# Fitting a minibinder to SpoIIIJ-associated protein

An exposed patch of leucine, alanine and phenylalanine, bordered by charged side chains, sets a binder two chemical tasks: covering the nonpolar surface and accommodating the polar rim. Such a site lies on the helices of the bacterial SpoIIIJ-associated protein, our target. All structures and binding effects described here are computed, and none has been measured.

Target sequence: MTSTDETSGRRSQLEREGEVAADFLETLLDIADLDGDIDLDIDGDRAAVAVVDSDEGRVPRRLVGQDGRVLEALQELTRLAVQSATGERSRLMLDVAGHRAGRRSELAEAAQRAIQEVQESGEETSLEPMSAFERKVVHDEVLAAGLRSESSGSEPRRFVVVLPAAEGSQRTGQAETGTDTHESDAAEPGAEASDSTTEAESA

Starting binder, 80 residues: REEIEEVWERLKRRFDGERFSNEEAKEFKRKIDEFMDAFLEEFEKEGIDDDKAEEILKDLYDFLFRIIKKAEKREEEKAQ

This is the structural model for those sequences.
Amino acid sequence: MTSTDETSGRRSQLEREGEVAADFLETLLDIADLDGDIDLDIDGDRAAVAVVDSDEGRVPRRLVGQDGRVLEALQELTRLAVQSATGERSRLMLDVAGHRAGRRSELAEAAQRAIQEVQESGEETSLEPMSAFERKVVHDEVLAAGLRSESSGSEPRRFVVVLPAAEGSQRTGQAETGTDTHESDAAEPGAEASDSTTEAESA
Amino acid sequence: REEIEEVWERLKRRFDGERFSNEEAKEFKRKIDEFMDAFLEEFEKEGIDDDKAEEILKDLYDFLFRIIKKAEKREEEKAQ
Repeated sequence: MTSTDETSGRRSQLEREGEVAADFLETLLDIADLDGDIDLDIDGDRAAVAVVDSDEGRVPRRLVGQDGRVLEALQELTRLAVQSATGERSRLMLDVAGHRAGRRSELAEAAQRAIQEVQESGEETSLEPMSAFERKVVHDEVLAAGLRSESSGSEPRRFVVVLPAAEGSQRTGQAETGTDTHESDAAEPGAEASDSTTEAESA
Repeated sequence: REEIEEVWERLKRRFDGERFSNEEAKEFKRKIDEFMDAFLEEFEKEGIDDDKAEEILKDLYDFLFRIIKKAEKREEEKAQ
């Protein structure tokens, strides 16, 4: 009754995007002599396309590449193939072999290790170079742990440095990370609390 | 035997000579090249037989190129 017709039309469009993407990817897999099946879903307002294990074989790691380089390129190519067929720009998301989910888990683990090292030693530590989106994942993890972090270096070797908590922000939270009560930071008059990882990536 | 990289450079040069009539086709060509570059690196890591790899690269590029030509035709029809 409310906006059902508009929702149905959008869902139908996203389903078509998924079907076109699946046909494209299946042809590509056949040509490249690679195994894999295509799973289709809708995630919010985007088609979600995943290449997964088939009955005949495992998802080819080749389609992910070093640091997801092949996956990223394949996603852009798939979006253009869909646009070519439908006439409309596509914002579909492509994953292969769970790479995106696995990468996020890896970054969370690396961040937790760095956080623990800083908490135990009191000295800063650095993570391996990573992309701007990946650095944001780590920055968020560090902030949630009550520590500070900065991005350092230059692309493509830019990385996160995890730093001890600011001394003035810990007067009552001495119990190792139990109670995080610093949300109303007193540095609001100054802009120094702004994280260098603001989504603009302009650092 | 010819190295896979030389095959790819020859294929890329062949298709660089094609004229594309609109921006969508040009962007598609750039994305094809980016994907093929990245994918070729993975073939080299796995030690795939060079003759097989050459066949795959040719067939894959031909498939992707046909998509470009279809996109160009669609844009030409919309302009009428």

The binder meets the target with its second and third helices. Each step makes several swaps in the binder and is compared with the working design, the best so far, which at first is the starting binder.

## E46R, I48T, F63R

Binder E46 forms a salt bridge with target R62, which binder I48 grazes. Binder F63 rests on target F24, T27, L28 and I31.

Predicted affinity falls sharply, and the variant cannot be placed reliably. Charge is a likely cause: one new arginine would face another, and the second would enter a nonpolar patch.

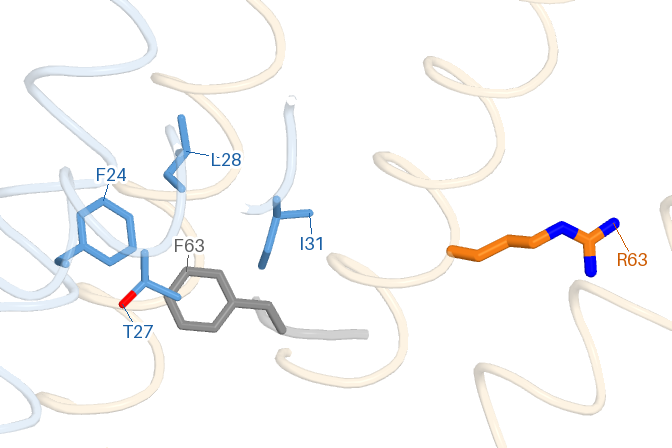
F63R, overlaid on the earlier pose beside target F24, T27, L28 and I31, with the old side chain gray, the new one orange and target residues blue. Dashes in these pictures mark polar contacts in a single prediction; only those that persist from model to model count as bonds in the text.

## E27F, E34K, D59W

Binder E27, E34 and D59 only brush target L80, A73 and I31, respectively.

Predicted binding is essentially unchanged, so the working design stays. Binder W59 spreads over target F24, T27, L28 and I31, binder K34 pairs with target E76, and binder F27 remains peripheral. Losses elsewhere, including binder F35's contact with target V70, may offset these gains.

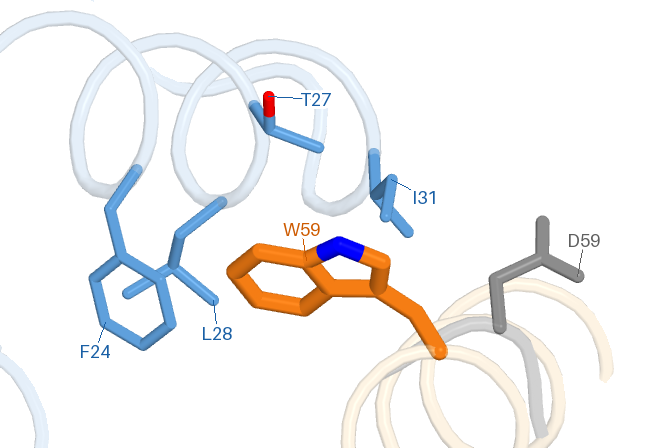
D59W near target F24, T27, L28 and I31, with the old binder overlaid on the new pose.

## F35M, E41D, F63Y

Binder F35 sits among target L28, V70, A73, L74 and L77. Binder E41 pairs with target R69, and binder F63 covers the patch around target F24.

These swaps are predicted to impair binding severely. Binder M35 loses target L28 and V70, binder Y63 also loses L28, and the shorter D41 scarcely reaches target R69. Poorer packing and the broken salt bridge could both contribute.

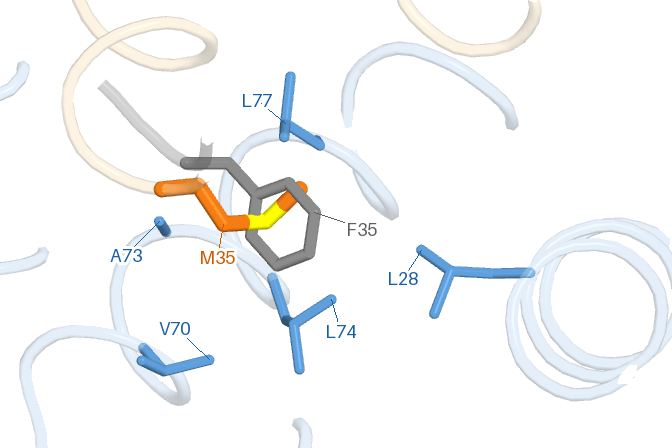
F35M among target L28, V70, A73, L74 and L77.

## F28Q, F35Y, E42Q

Binder F28 lies on target L77, L80 and A81, near binder F35 in its nonpolar pocket. Binder E42 contacts target R62 and G65 and hydrogen-bonds to the backbone of Q66.

Predicted affinity drops steeply, with no trustworthy pose. Burying an amide and a hydroxyl against hydrocarbon probably costs hydration that the site cannot repay.

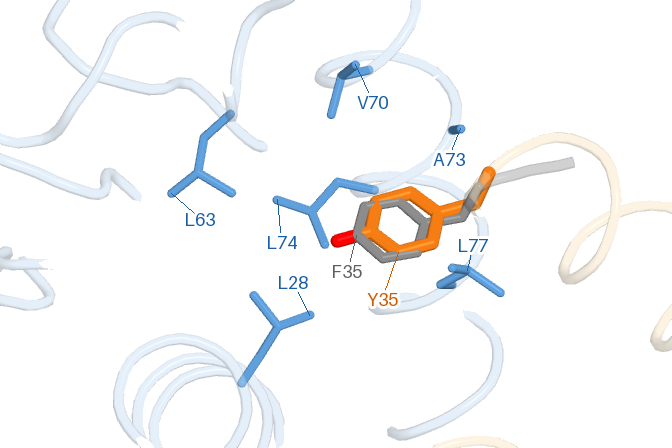
F35Y with target L28, L63, V70, A73, L74 and L77.

## F39V, F43W, A71S

Binder F39 touches target A32, L34 and R62. Binder F43 leans on that same arginine, and binder A71 grazes target S84.

The combination is predicted to diminish binding. Binder V39 has no stable contact, W43 shifts to target A32, and S71 remains marginal. Valine seems too short to replace the ring.

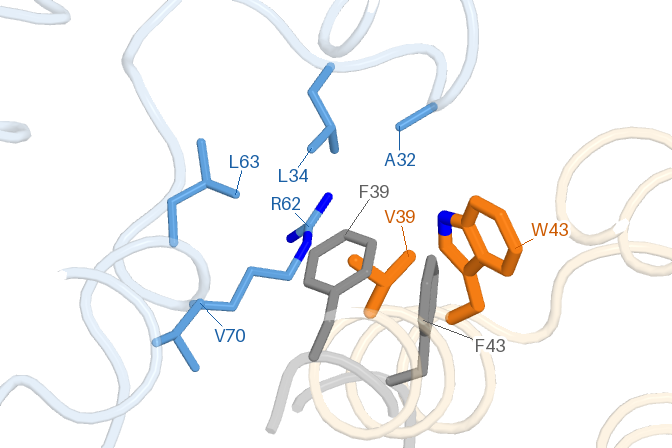
F39V and F43W beside target A32, L34, R62, L63 and V70.

## K45I, L64Q, R74Y

Binder K45 hydrogen-bonds to target Q66, and binder L64 packs against target F24 and L77. Binder R74 hydrogen-bonds to the backbone of target S84 and A85.

A large fall in affinity is predicted, and the binder's placement becomes uncertain. Glutamine would put a polar group between nonpolar target residues, a plausible liability, though the other swaps may share the blame.

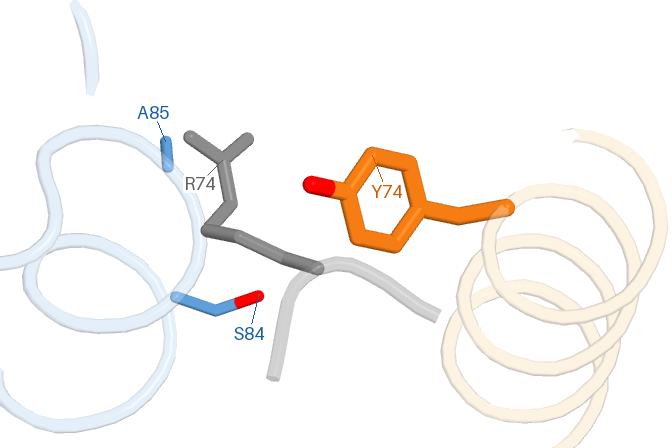
R74Y near target S84 and A85, with the variant overlaid on the earlier pose.

## F28L, F35V, L60F

Binder F28 and F35 flank target L77, while binder L60 meets target L28 and I31.

Predicted affinity falls a long way, and no dependable pose emerges. All the replacements are hydrophobic, so shape is the likely problem: shrinking the rings may leave gaps, while enlarging the leucine may crowd its neighbors.

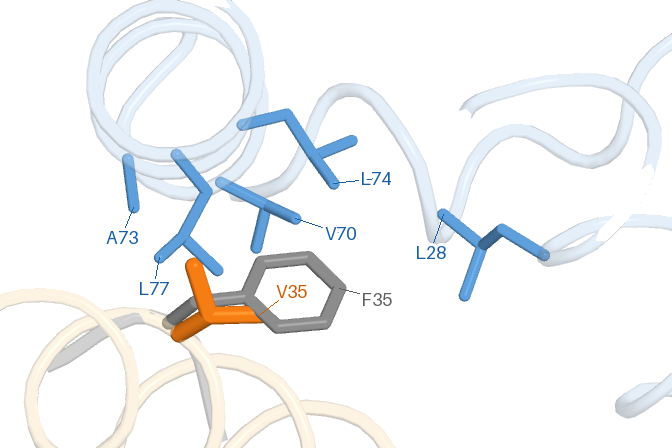
F35V among target L28, V70, A73, L74 and L77.

## E24G, E27Q, F63L

Binder E24 skims target Q83 and S84, and binder E27 skims target L80. Binder F63 lies across target F24, T27, L28 and I31.

This set is predicted to impair binding greatly. Binder G24 and Q27 make no lasting contact, binder L63 loses target L28, and the salt bridge from binder E46 to target R62 disappears. Leucine may cover the patch less well, and glycine may loosen the helix.

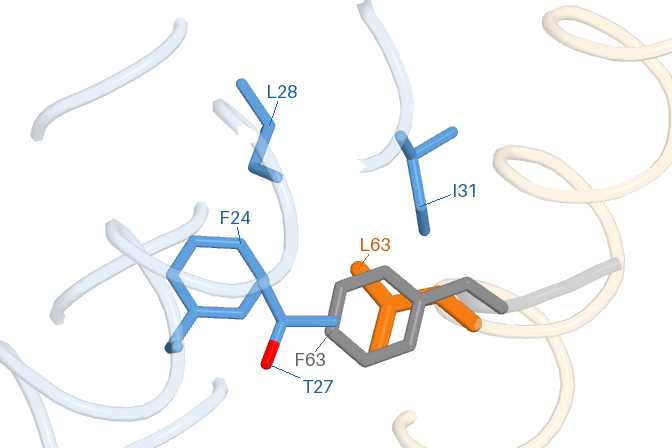
F63L against target F24, T27, L28 and I31.

## E24A, E27R, A71L

Binder E24, E27 and A71 all hover at the edge of the site, lightly touching target Q83 and S84, L80, and S84, respectively.

Together the swaps are predicted to improve binding, and all three enter the working design. Binder R27 forms a salt bridge with target E76, despite lying near the like-charged target R89. Binder L71 packs against target Q83 and S84, with a backbone hydrogen bond to S84, while binder A24 stays marginal. Binder K78 also gains a hydrogen bond to the backbone of target G87. The new charge pairing and fuller packing are plausible contributors.

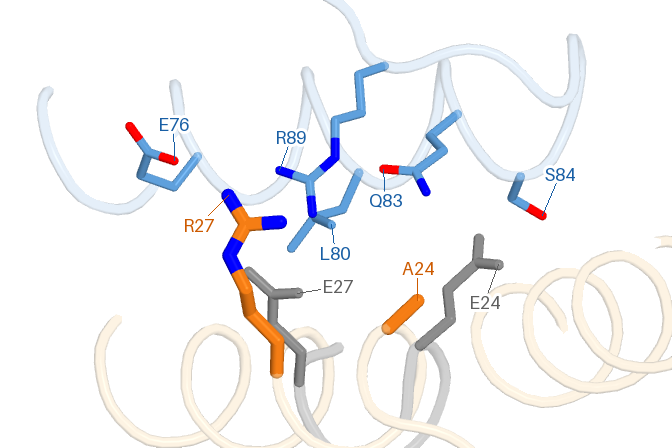
E27R and E24A near target E76, L80, Q83, S84 and R89.

## E42D, L60V, I67V

Binder E42 touches target R62 and G65, and binder L60 touches target L28 and I31. Binder I67 rests on target F24 and A81, with a backbone hydrogen bond to S84.

Predicted affinity falls markedly. Binder D42 loses target G65, V60 loses target I31, and V67 keeps its packing partners but not the hydrogen bond. Each side chain is just one carbon shorter, suggesting that small losses of reach add up.

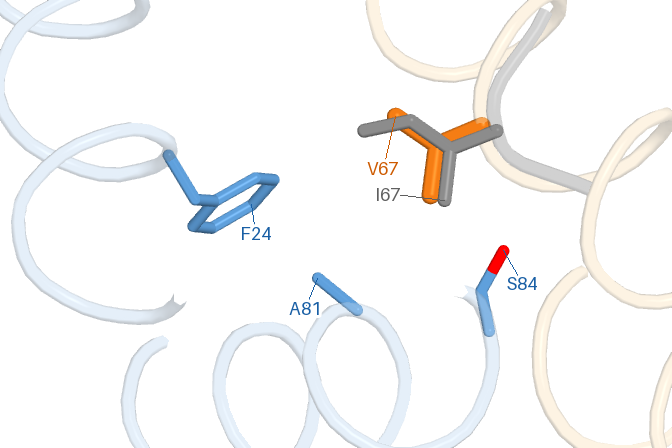
I67V beside target F24, A81 and S84.

## F28W, I32W, F63L

Binder F28 covers target L77 and L80, binder I32 grazes target L77, and binder F63 occupies the patch around target F24.

The swaps are predicted to diminish binding substantially. Binder W32 settles on target L77, but W28 loses it, and binder L63 again loses target L28. Binder R27 and K31 both part from target E76. The bulky tryptophans may push this stretch of helix out of position.

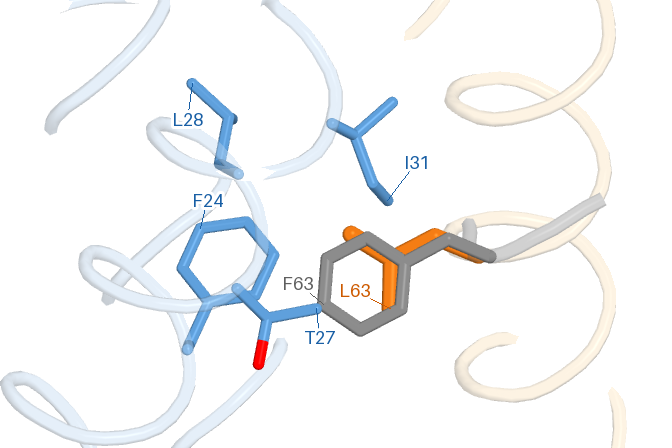
F63L with target F24, T27, L28 and I31.

## I32W, K45N, K70T

Binder I32, K45 and K70 make only glancing contact with target L77, Q66 and S84, respectively.

Here predicted affinity plunges. Binder N45 stays marginal and T70 has no stable contact. Binder W32 again packs on target L77, and again binder R27 and K31 lose target E76. The repetition suggests that tryptophan at 32 gains its contact at its neighbors' expense.

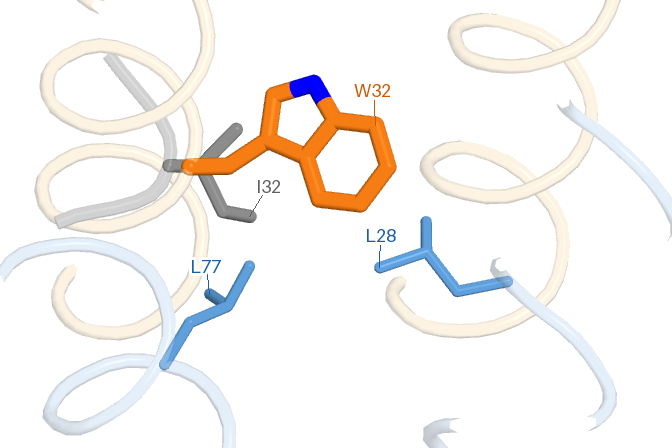
I32W near target L28 and L77.

## E42Q, K70Q, E75L

Binder E42 lies against target R62 and G65. Binder K70 and E75 brush target S84 and Q83, respectively.

This step is predicted to impair binding. Binder Q42 keeps the same partners, and Q70 and L75 remain peripheral, so the contacts do not explain the decline. Weaker attraction to target R62 is one possibility.

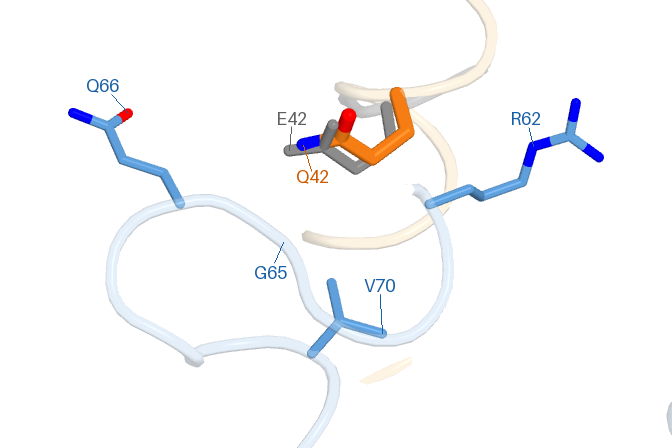
E42Q with target R62, G65, Q66 and V70.

## K52N, D59H, F63L

Binder K52 contacts target D33. Binder D59 grazes target I31, which binder F63 covers along with target F24, T27 and L28.

Predicted affinity falls heavily. Binder N52 loses target D33, H59 packs on target I31, and the salt bridge from binder R27 disappears. Binder L63 keeps the ring's partners this time, so the cause may be the lost charged contacts or a looser fit.

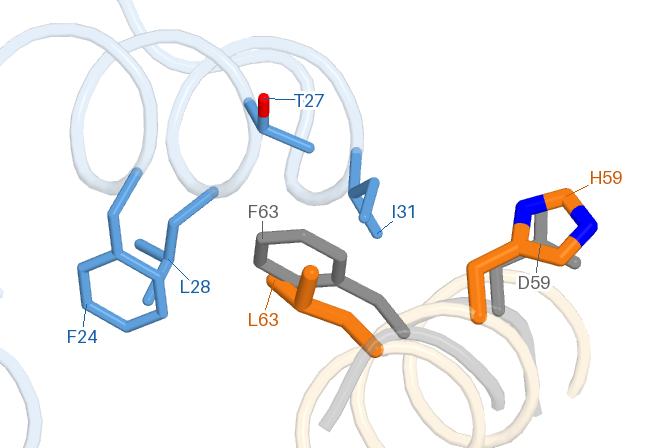
F63L and D59H against target F24, T27, L28 and I31.

## F39Y, K58Y, I67A

Binder F39 touches target A32 and L34, and binder K58 has no regular partner. Binder I67 lies on target F24 and A81.

The changes are predicted to diminish binding. Binder Y39 trades its nonpolar partners for target R62, Y58 stays unengaged, and A67 merely grazes target S84. Uncovering target F24 and A81 is a likely cost.

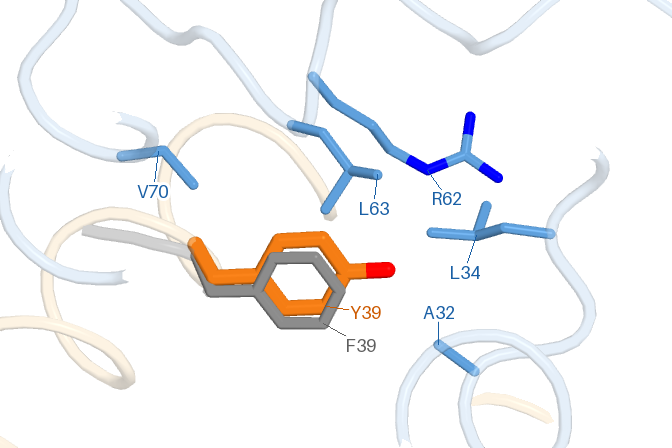
F39Y beside target A32, L34, R62, L63 and V70.

## E42R, F43Y, K78R

Binder E42 and F43 both lean on target R62, while binder K78 hydrogen-bonds to the backbone of target G87.

Predicted affinity drops dramatically, and the pose is unreliable. Repulsion between binder R42 and target R62 is a reasonable suspect.

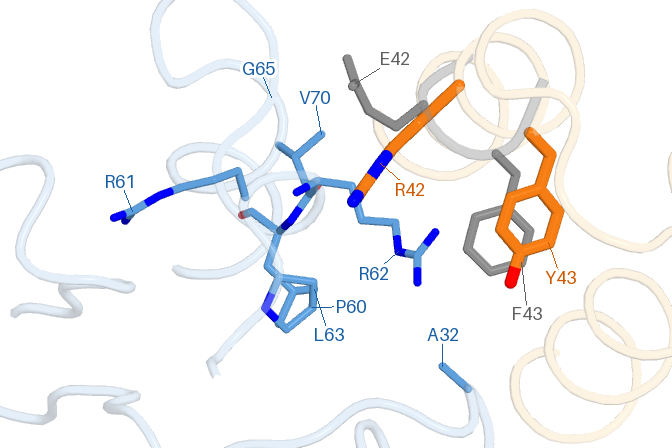
E42R and F43Y, overlaid on the earlier pose near target A32, P60, R61, R62, L63, G65 and V70.

## K31A, F43M, R74L

Binder K31 lies along target E76, L77 and L80, and binder F43 rests on target R62. Binder R74 contacts target T86 and G87 and hydrogen-bonds to the backbone of A85.

These swaps are predicted to boost binding, and all three join the working design. Binder A31 retains target E76 and L77, M43 only grazes target R62, and binder L74 packs against target S84 and G87. Elsewhere, binder I32 gains packing on target L77 and K45 regains its hydrogen bond to target Q66, though L71 loses its backbone bond. Smaller side chains may let the helices seat better.

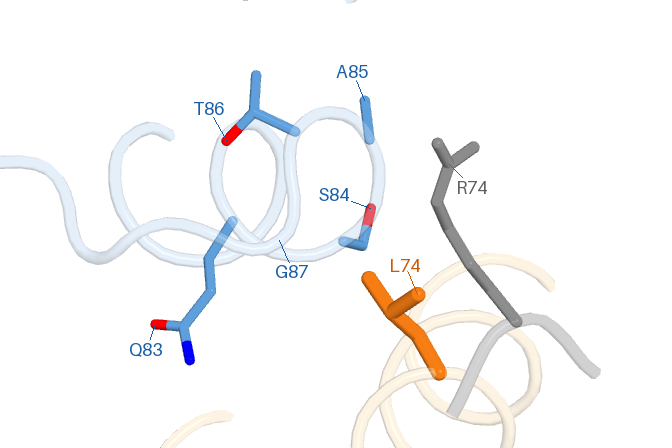
R74L alongside target Q83, S84, A85, T86 and G87.

## F28M, F39Y, K78R

Binder F28 covers target L77 and L80, binder F39 touches target A32, L34 and R62, and binder K78 bonds to the backbone of target G87.

Predicted affinity holds about level, and the swaps are not kept. Binder M28 and R78 preserve their predecessors' contacts. Binder Y39 gives up target A32 and L34 but hydrogen-bonds to R62, and binder E34 gains a salt bridge with target R69. Polar gains may balance the lost packing.

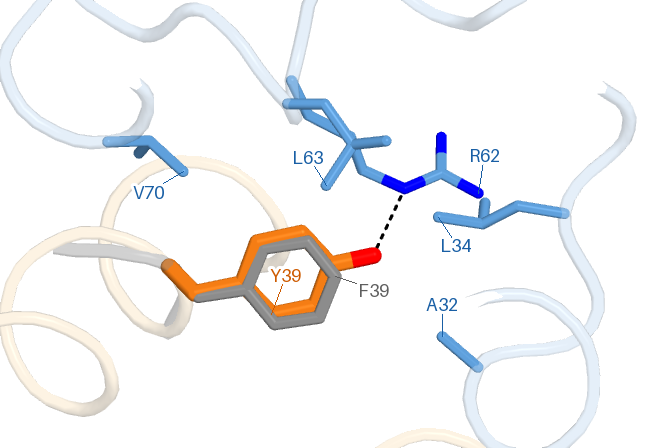
F39Y among target A32, L34, R62, L63 and V70.

## The resulting design

The best design carries E24A, E27R, K31A, F43M, A71L and R74L. It is predicted to bind better than the starting binder, with a confidently modelled interface.

Final sequence: REEIEEVWERLKRRFDGERFSNEAAKRFKRAIDEFMDAFLEEMEKEGIDDDKAEEILKDLYDFLFRIIKKLEKLEEEKAQ

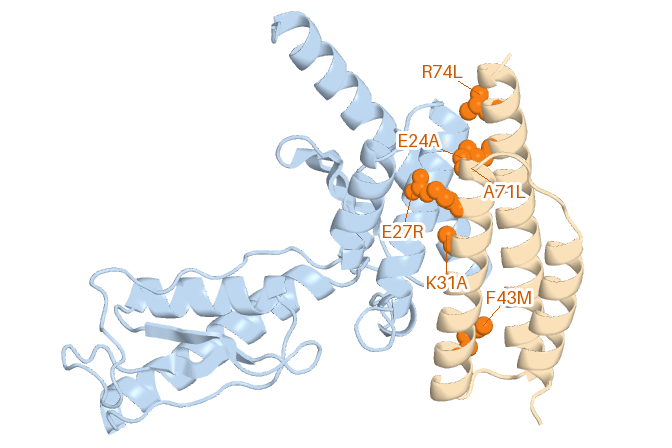
The final complex, with the target pale blue, the binder pale orange and the side chains that differ from the start as orange spheres.

## What this target wants

Because swaps always came in groups, preferences at single positions are inferences. The predictions favor a closely fitted nonpolar center. Binder F35 fills the pocket around target V70, L74 and L77, and binder F63 covers target F24, T27, L28 and I31; every variant replacing either ring is predicted to bind far more weakly. Binder L60, L64 and I67 complete this surface and appear to need their hydrophobic bulk. Binder position 28 seems to accept phenylalanine or methionine, and position 39 an aromatic ring.

At the rim, the predictions favor complementary charges: binder E42 and E46 near target R62, E41 with target R69, K52 with target D33, and R27 with target E76. Both predicted gains include a leucine, at binder position 71 or 74, against target S84 and its neighbors. The models argue against polar groups in the center, shortened core side chains, tryptophan at binder position 32, and positive charge facing target R62.